Minibinder design review: a Sulfurihydrogenibium homing endonuclease

The target is a LAGLIDADG domain-containing homing endonuclease from Sulfurihydrogenibium.

Target sequence: MEEKQALLFYTAGLFDSGGKISFRKDQRSKTSIYLHITLKAKSQDALKPIKETFGGSLRKNRKKVYLTLTHKKARDFLKTIKDYTVSSREEIENALKLFEVKFSNQFEKERRKKVLKDVVKEFKNTKVKHGRSSVRKFVEG

Starting binder sequence: MKDKKVVVELEFEDKKDKKKVRTYTLRFSKDANVPLIFYNLGIVLAKAKDEKAVIILVSDSKEKRDHLAKLVGKFLGVKVKPAE

Co-folded model of the target and the binder:
Amino acid sequence: MEEKQALLFYTAGLFDSGGKISFRKDQRSKTSIYLHITLKAKSQDALKPIKETFGGSLRKNRKKVYLTLTHKKARDFLKTIKDYTVSSREEIENALKLFEVKFSNQFEKERRKKVLKDVVKEFKNTKVKHGRSSVRKFVEG
Amino acid sequence: MKDKKVVVELEFEDKKDKKKVRTYTLRFSKDANVPLIFYNLGIVLAKAKDEKAVIILVSDSKEKRDHLAKLVGKFLGVKVKPAE
């Protein structure tokens, strides 16, 4: 098995277990939001292979290490790992849809504002809280 | 001679030695799906409570265990120490 494929499965597992997708307001635009992704772990070594492939910013505090991806890097990350995730597929698809709406060439600001509001509401309604114990037990052959 | 379970102990290198080291066991047969093993490694490391973790690989195949231990060690940039 190639190291690239191992990375994708590893990243998907780490994301399914503790990845976070959020949307934040652009400082300069009231109608614009951007994609923000956070991966977390206790060990920087757990996140370094992911950072080397996908980029992003590593930050740490006393308790945790965070890898943050935003904008196009976050979009590319989600597109790449989507098919390898188990529990996060729908959440990823909805986030990518919202990203597409943000970059849509729309004629009217009012219409675009309503579409963004609807998609963000749909995204919040489809977020799934995963059963933490269920995924761990599928390793045994 | 029957295949027996073999324990492989992996240690992560970390910048601090004060932290407790916790043990996580990954069990797999010779027929186990290797991509699924890496998926579960991601889950384990996302949930690990300490900055250092010891991963024990348990398999009825010594050859597959040793191969995966090398692959995991290279992938994470850590040293691999077999248990026996």

All structures and binding changes here are a computer model's predictions, not measurements.

1. R27K leaves predicted affinity about the same. Neither arginine nor lysine at this binder strand position holds a contact with the target, which probably explains why the swap matters so little. The starting design remains the current lead.

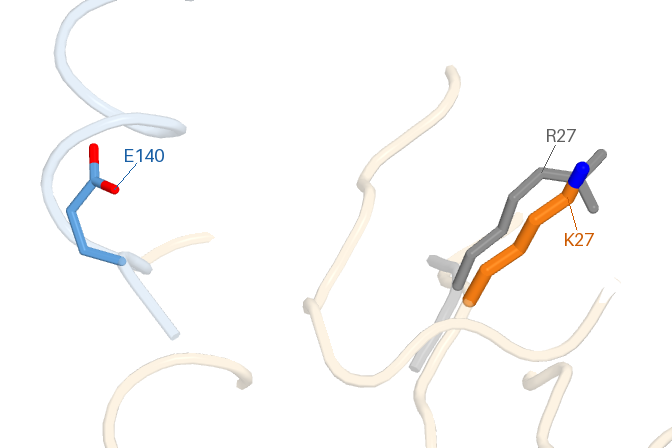
R27K near target Glu140, with the old side chain in gray, the new one in orange and target residues in blue. In every panel, a dashed line is a polar contact in that particular model; the discussion ignores those that don't recur across predictions.

2. L45K is predicted to bind far more weakly. Leu45, on the binder's first helix, rests against target Tyr10 and Ala46, and with lysine the model cannot place the binder reliably. Burying a charge against an aromatic ring and a methyl group is the likely cost. Leucine stays.

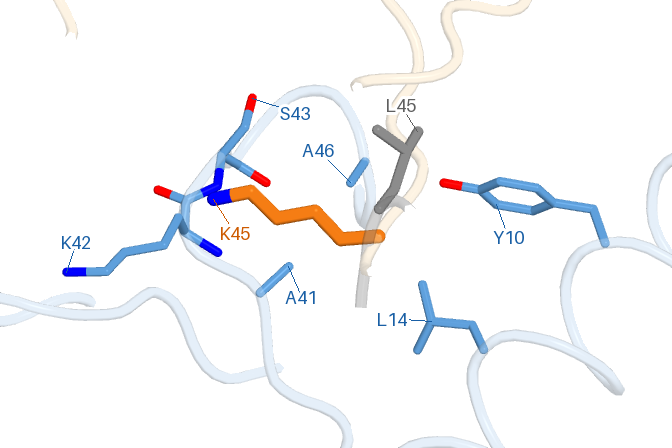
L45K laid onto the earlier pose, with target Tyr10, Leu14 and Ala46.

3. D50R with F75L comes out ahead in the prediction. On the binder's second helix, Leu75 keeps the phenylalanine's contacts with target Leu7 and Tyr10 but gives up Pro49. Binder loop residue 50 only grazes target Lys42, before and after. A smaller hydrophobic group seems sufficient at 75, but the contacts do not explain the gain. Both mutations enter the current lead.

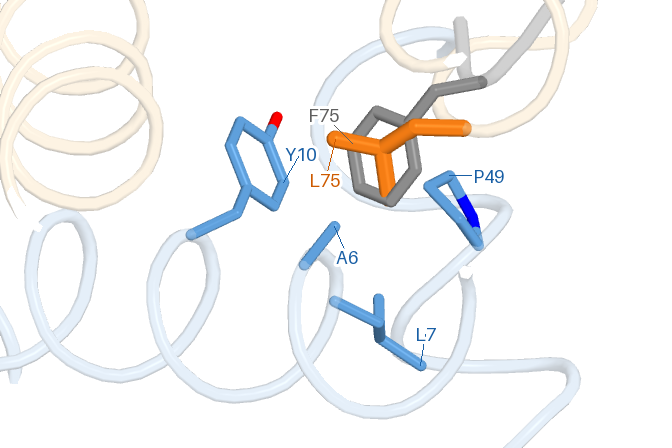
F75L beside target Leu7, Tyr10 and Pro49.

4. E11A, E13W, I43V and K47L together make no appreciable difference to predicted binding. Binder strand positions 11 and 13 lose only marginal contacts. Val43 still covers target Gly13, trading Ser17 for Val135. Leu47 stays against target Ser17 but cannot make the lysine's hydrogen bond to the Ser133 backbone. That bond may be dispensable, or the effects may cancel. None is kept.

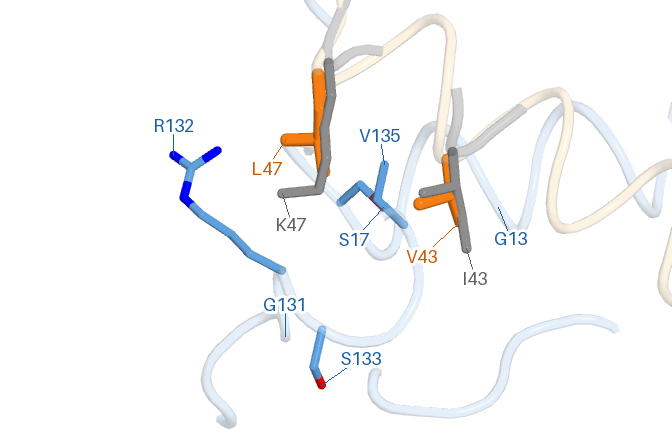
I43V and K47L with target Gly13, Ser17, Ser133 and Val135.

5. With K4M, V8K, P35G and V44I, predicted affinity rises. Binder residues 4, 8 and 44 have little or no contact. Pro35, in the first helix, lies against target Met1 and Phe9, which Gly35 only brushes. The pose shifts: binder Phe38 reaches target Tyr10, Leu75 moves to target Glu3, and binder Ala46 forms a backbone hydrogen bond with target Lys42. Removing the rigid proline may let the helix settle differently, though no mutation is tested alone. This mutant becomes the current lead.

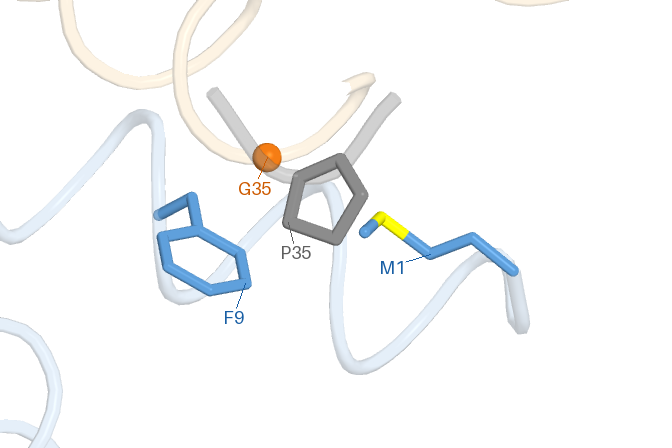
P35G next to target Met1 and Phe9.

6. L41Q plus L76A is expected to hurt badly. In the current lead, binder Leu76 presses on target Tyr10 and Leu41 sits at its edge; the mutant has no dependable pose. Making one leucine polar and shortening the other plausibly strips the ring of its nonpolar cover. Both leucines stay.

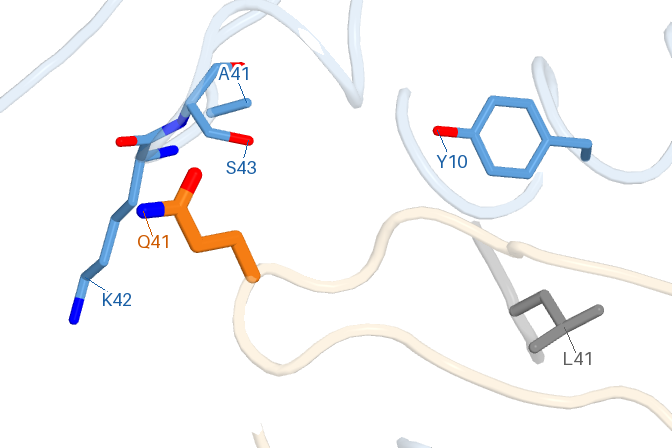
L41Q laid onto the earlier pose, with target Tyr10 and Lys42.

7. The mutant carrying L36P, N40M, I43F and K49Y comes out behind in the prediction. Phe43 extends the isoleucine's contacts with target Gly13 and Ser17 to Asp16 and Val135, while Pro36, Met40 and Tyr49 newly reach target Phe138, Val139 and Lys64, respectively. The pose shifts, breaking the backbone bond to target Lys42 and binder Leu75's contact with Glu3. Proline may strain the helix, or the added bulk may displace it. Despite its wider reach, the mutant is dropped.

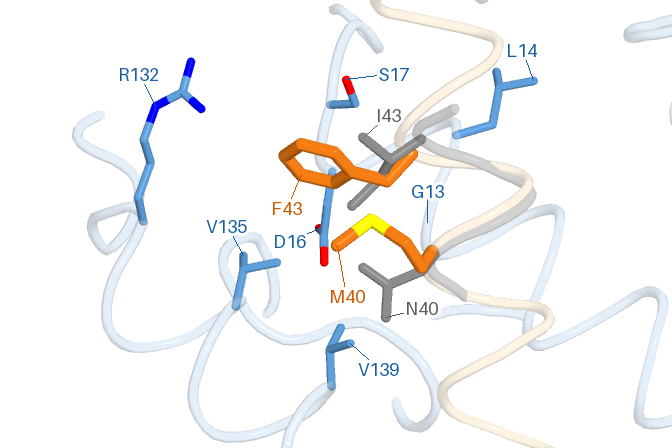
I43F and N40M with target Gly13, Asp16, Ser17, Val135 and Val139.

8. F38V with L75R sends predicted affinity sharply down. Binder Phe38 spans target Ala6 and Tyr10; in a shifted pose, Val38 meets Phe9, Gly13 and Val86 instead. Arg75 loses the leucine's contact with target Glu3 and forms no salt bridge, and binder Lys74's bridge to Glu3 disappears too. Hydrophobic fit seems to count for more here than an extra positive charge. The current lead stands.

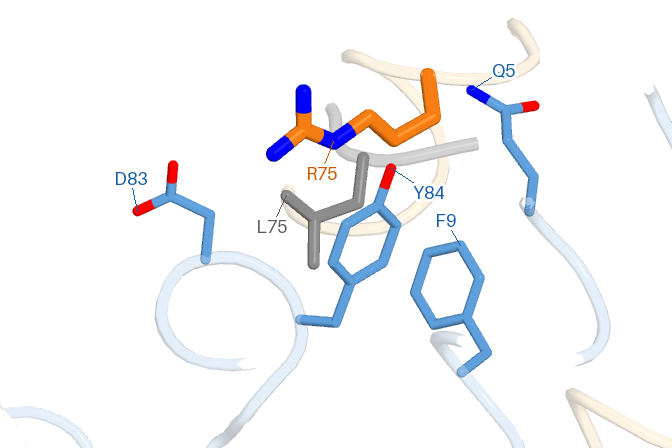
L75R with the old binder laid onto the new pose, near target Gln5, Phe9 and Tyr84.

9. K5Q is predicted to bind more tightly. This binder strand position has no lasting target contact with either side chain. Elsewhere, binder Leu45 regains target Ala46 and Lys47 replaces Ile43 against target Ser17, while the backbone bond to target Lys42 is lost. The effect appears indirect, and these exchanges do not clearly explain it. Gln5 joins the current lead.

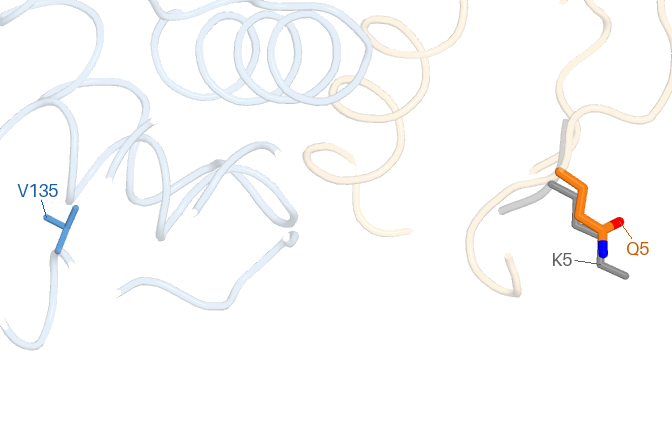
K5Q, shown with target Val135.

10. Combining Y39F, L71Y, K74R and L76Q is expected to hurt greatly. Binder Tyr39 lies across target Phe9, Ala12, Gly13 and Val86 and hydrogen-bonds to Asp16. Phe39 lacks the hydroxyl for that bond and, in a shifted pose, meets only Tyr10. On the second helix, Tyr71 and Arg74 lose target Glu3, salt bridge included, and Gln76 loses Tyr10. Both helices are disturbed, so the blame cannot be divided. All are discarded.

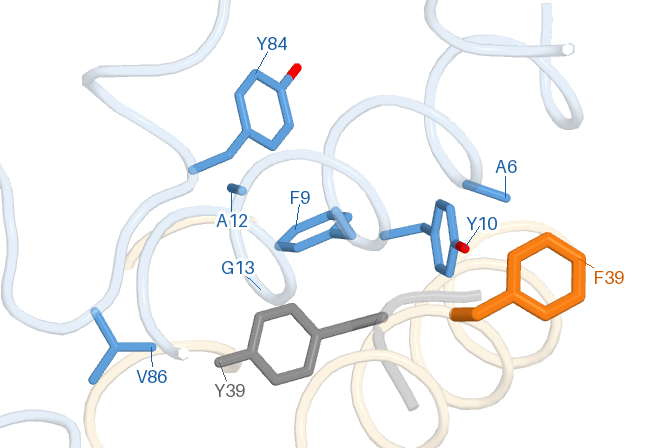
Y39F among target Phe9, Tyr10, Ala12, Gly13 and Val86.

11. G42A, I43D, K49I and K74I together fall far behind in the prediction. No reliable pose emerges. Binder Gly42 sits close to target Tyr10, Gly13 and Leu14, where even a methyl group may crowd. Asp43 puts a charge where isoleucine covers target Gly13, and Ile74 cannot form a salt bridge with Glu3. Any of these could outweigh the change at binder Lys49, which only skims target Lys42. The current lead is unchanged.

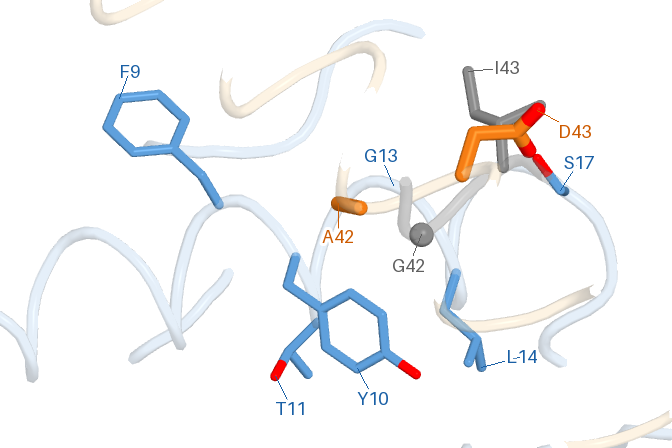
I43D and G42A laid onto the earlier pose, with target Tyr10, Gly13 and Leu14.

12. Predicted affinity falls steeply with G35K, Y39H, K49P and R50K. His39 keeps the hydrogen bond to target Asp16 but loses Phe9, while Lys35 makes firmer contact with target Met1 and Phe9. Binder loop residues 49 and 50 drift from target Lys42 toward Ser43. Binder Phe38 lets go of target Tyr10, and Leu45 of target Ala46. The Asp16 bond apparently cannot make up for lost packing, and the mutant is set aside.

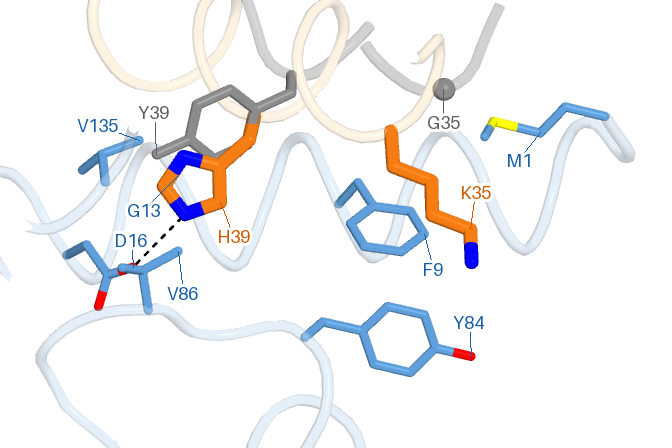
Y39H and G35K with target Met1, Phe9, Gly13 and Asp16.

13. The mutant with G35M, F38V, Y39L and A48E is predicted to bind much more weakly. Its placement is uncertain. It removes the binder's rings against target Ala6 and Tyr10 and against Phe9 and Gly13, along with the Asp16 hydrogen bond. That probably matters more than the changes at binder 35 and 48, which have only glancing contacts in the current lead. Nothing carries forward.

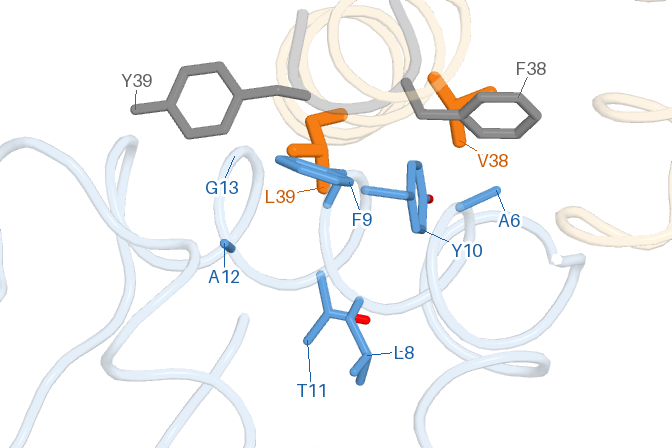
Y39L and F38V laid onto the earlier pose, with target Ala6, Phe9, Tyr10 and Gly13.

14. Y39K with I43Q also comes out far behind in the prediction. The model finds no convincing pose. Binder Tyr39 and Ile43 both cover target Gly13, whose lack of a side chain leaves a surface that likely suits close nonpolar packing. Lysine could in principle pair with target Asp16, but it offers no flat ring. Neither mutation is adopted.

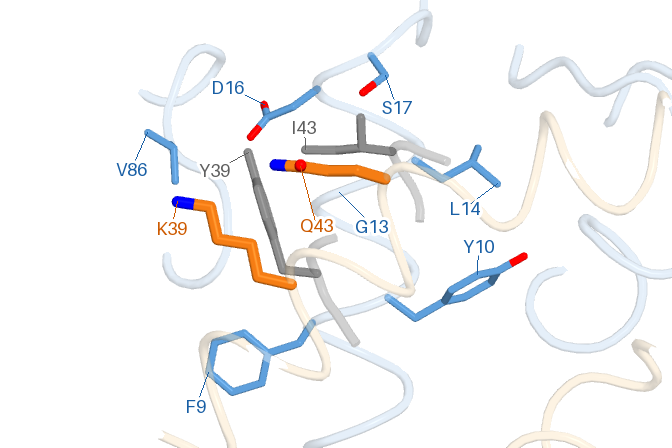
Y39K and I43Q laid onto the earlier pose, with target Phe9, Gly13 and Asp16.

15. A46L alone is expected to hurt considerably. Binder Ala46 fits against target Leu14, whereas leucine meets target Ala41 instead, and neighboring Lys47 comes off target Ser17. The space seems too tight for the larger side chain, even though it is hydrophobic. Alanine stays.

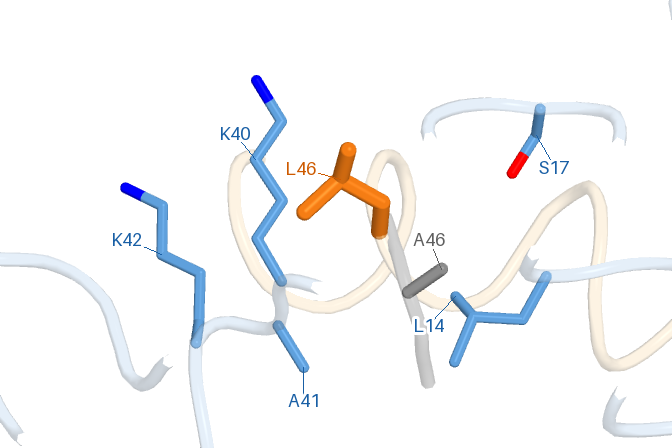
A46L with target Leu14, Ser17 and Ala41.

16. For L41E with L75Y, predicted affinity drops a long way. The binder has no trustworthy pose. Glu41 brings a charge to the edge of target Tyr10, and Tyr75 replaces the leucine against target Glu3. Since the starting design accommodates phenylalanine at 75, the charge or the new hydroxyl is a likelier problem than the ring. Both are rejected.

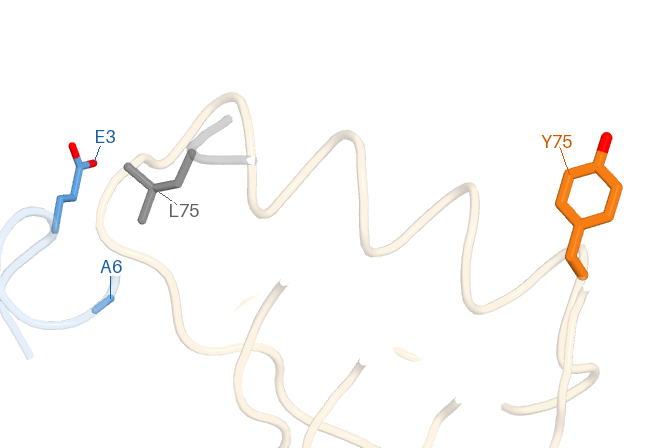
L75Y laid onto the earlier pose, with target Glu3 and Ala6.

17. L71F with L76N is predicted to bind far more weakly. Phe71 moves from target Glu3 to Leu7 and Tyr10, while Asn76 leaves Tyr10 and merely brushes target Asp45. Binder Leu75 also turns to Tyr10, but Phe38 loses it. As in mutants 6 and 10, losing Leu76 is a plausible cause, though never an isolated one. The current lead holds.

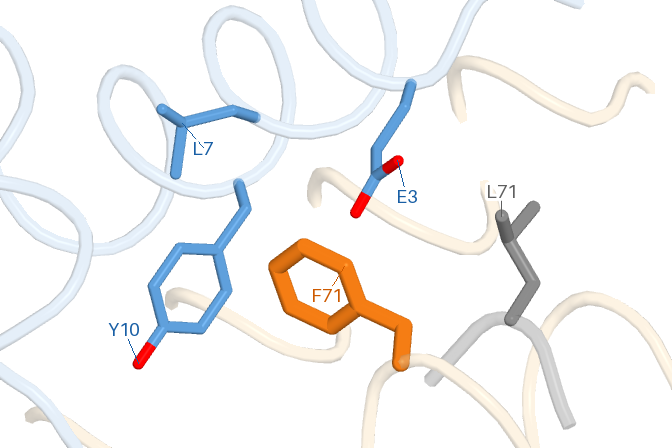
L71F with target Glu3, Leu7 and Tyr10.

The best design is mutant 9, which carries K4M, K5Q, V8K, P35G, V44I, D50R and F75L. It has a confidently modelled interface and is predicted to bind far more tightly than the starting design.

Final binder sequence: MKDMQVVKELEFEDKKDKKKVRTYTLRFSKDANVGLIFYNLGIILAKAKREKAVIILVSDSKEKRDHLAKLVGKLLGVKVKPAE

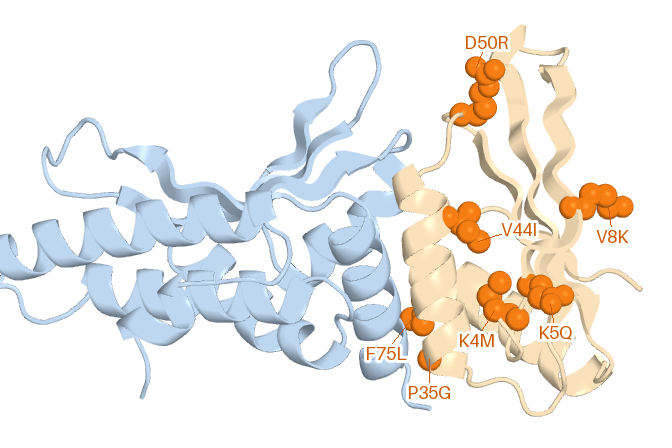
The whole final complex, with the target in pale blue, the binder in pale orange and side chains that differ from the start as orange spheres.

The predictions favor a binder whose two helices lay nonpolar side chains over the target's helical surface from Glu3 to Ser17. Target Tyr10 is central, covered by an aromatic ring at binder 38 and leucines at 45 and 76, with Leu41 nearby. Tyrosine is favored at binder 39, where it both packs on target Phe9 and Gly13 and hydrogen-bonds to Asp16. Binder 43 suits a medium aliphatic side chain over target Gly13, while 46, facing target Leu14, is best kept small, as is probably Gly42. Around target Glu3, the favored arrangement is leucines at binder 71 and 75 and a salt bridge from Lys74. At the margins, binder Val34 meets target Met1, Lys47 meets target Ser17, and Glu51 pairs with target Lys60.

The predictions argue against charged or polar replacements at binder 41, 43, 45, 75 and 76, against removing the rings at 38 and 39, and against bulk at 46. Of these interface positions, only 45 and 46 are tested singly, so the other preferences are less certain. The predicted gains all come from mutants that leave the residues at 38, 39, 43, 45, 46 and 76 in place and change positions around or away from them.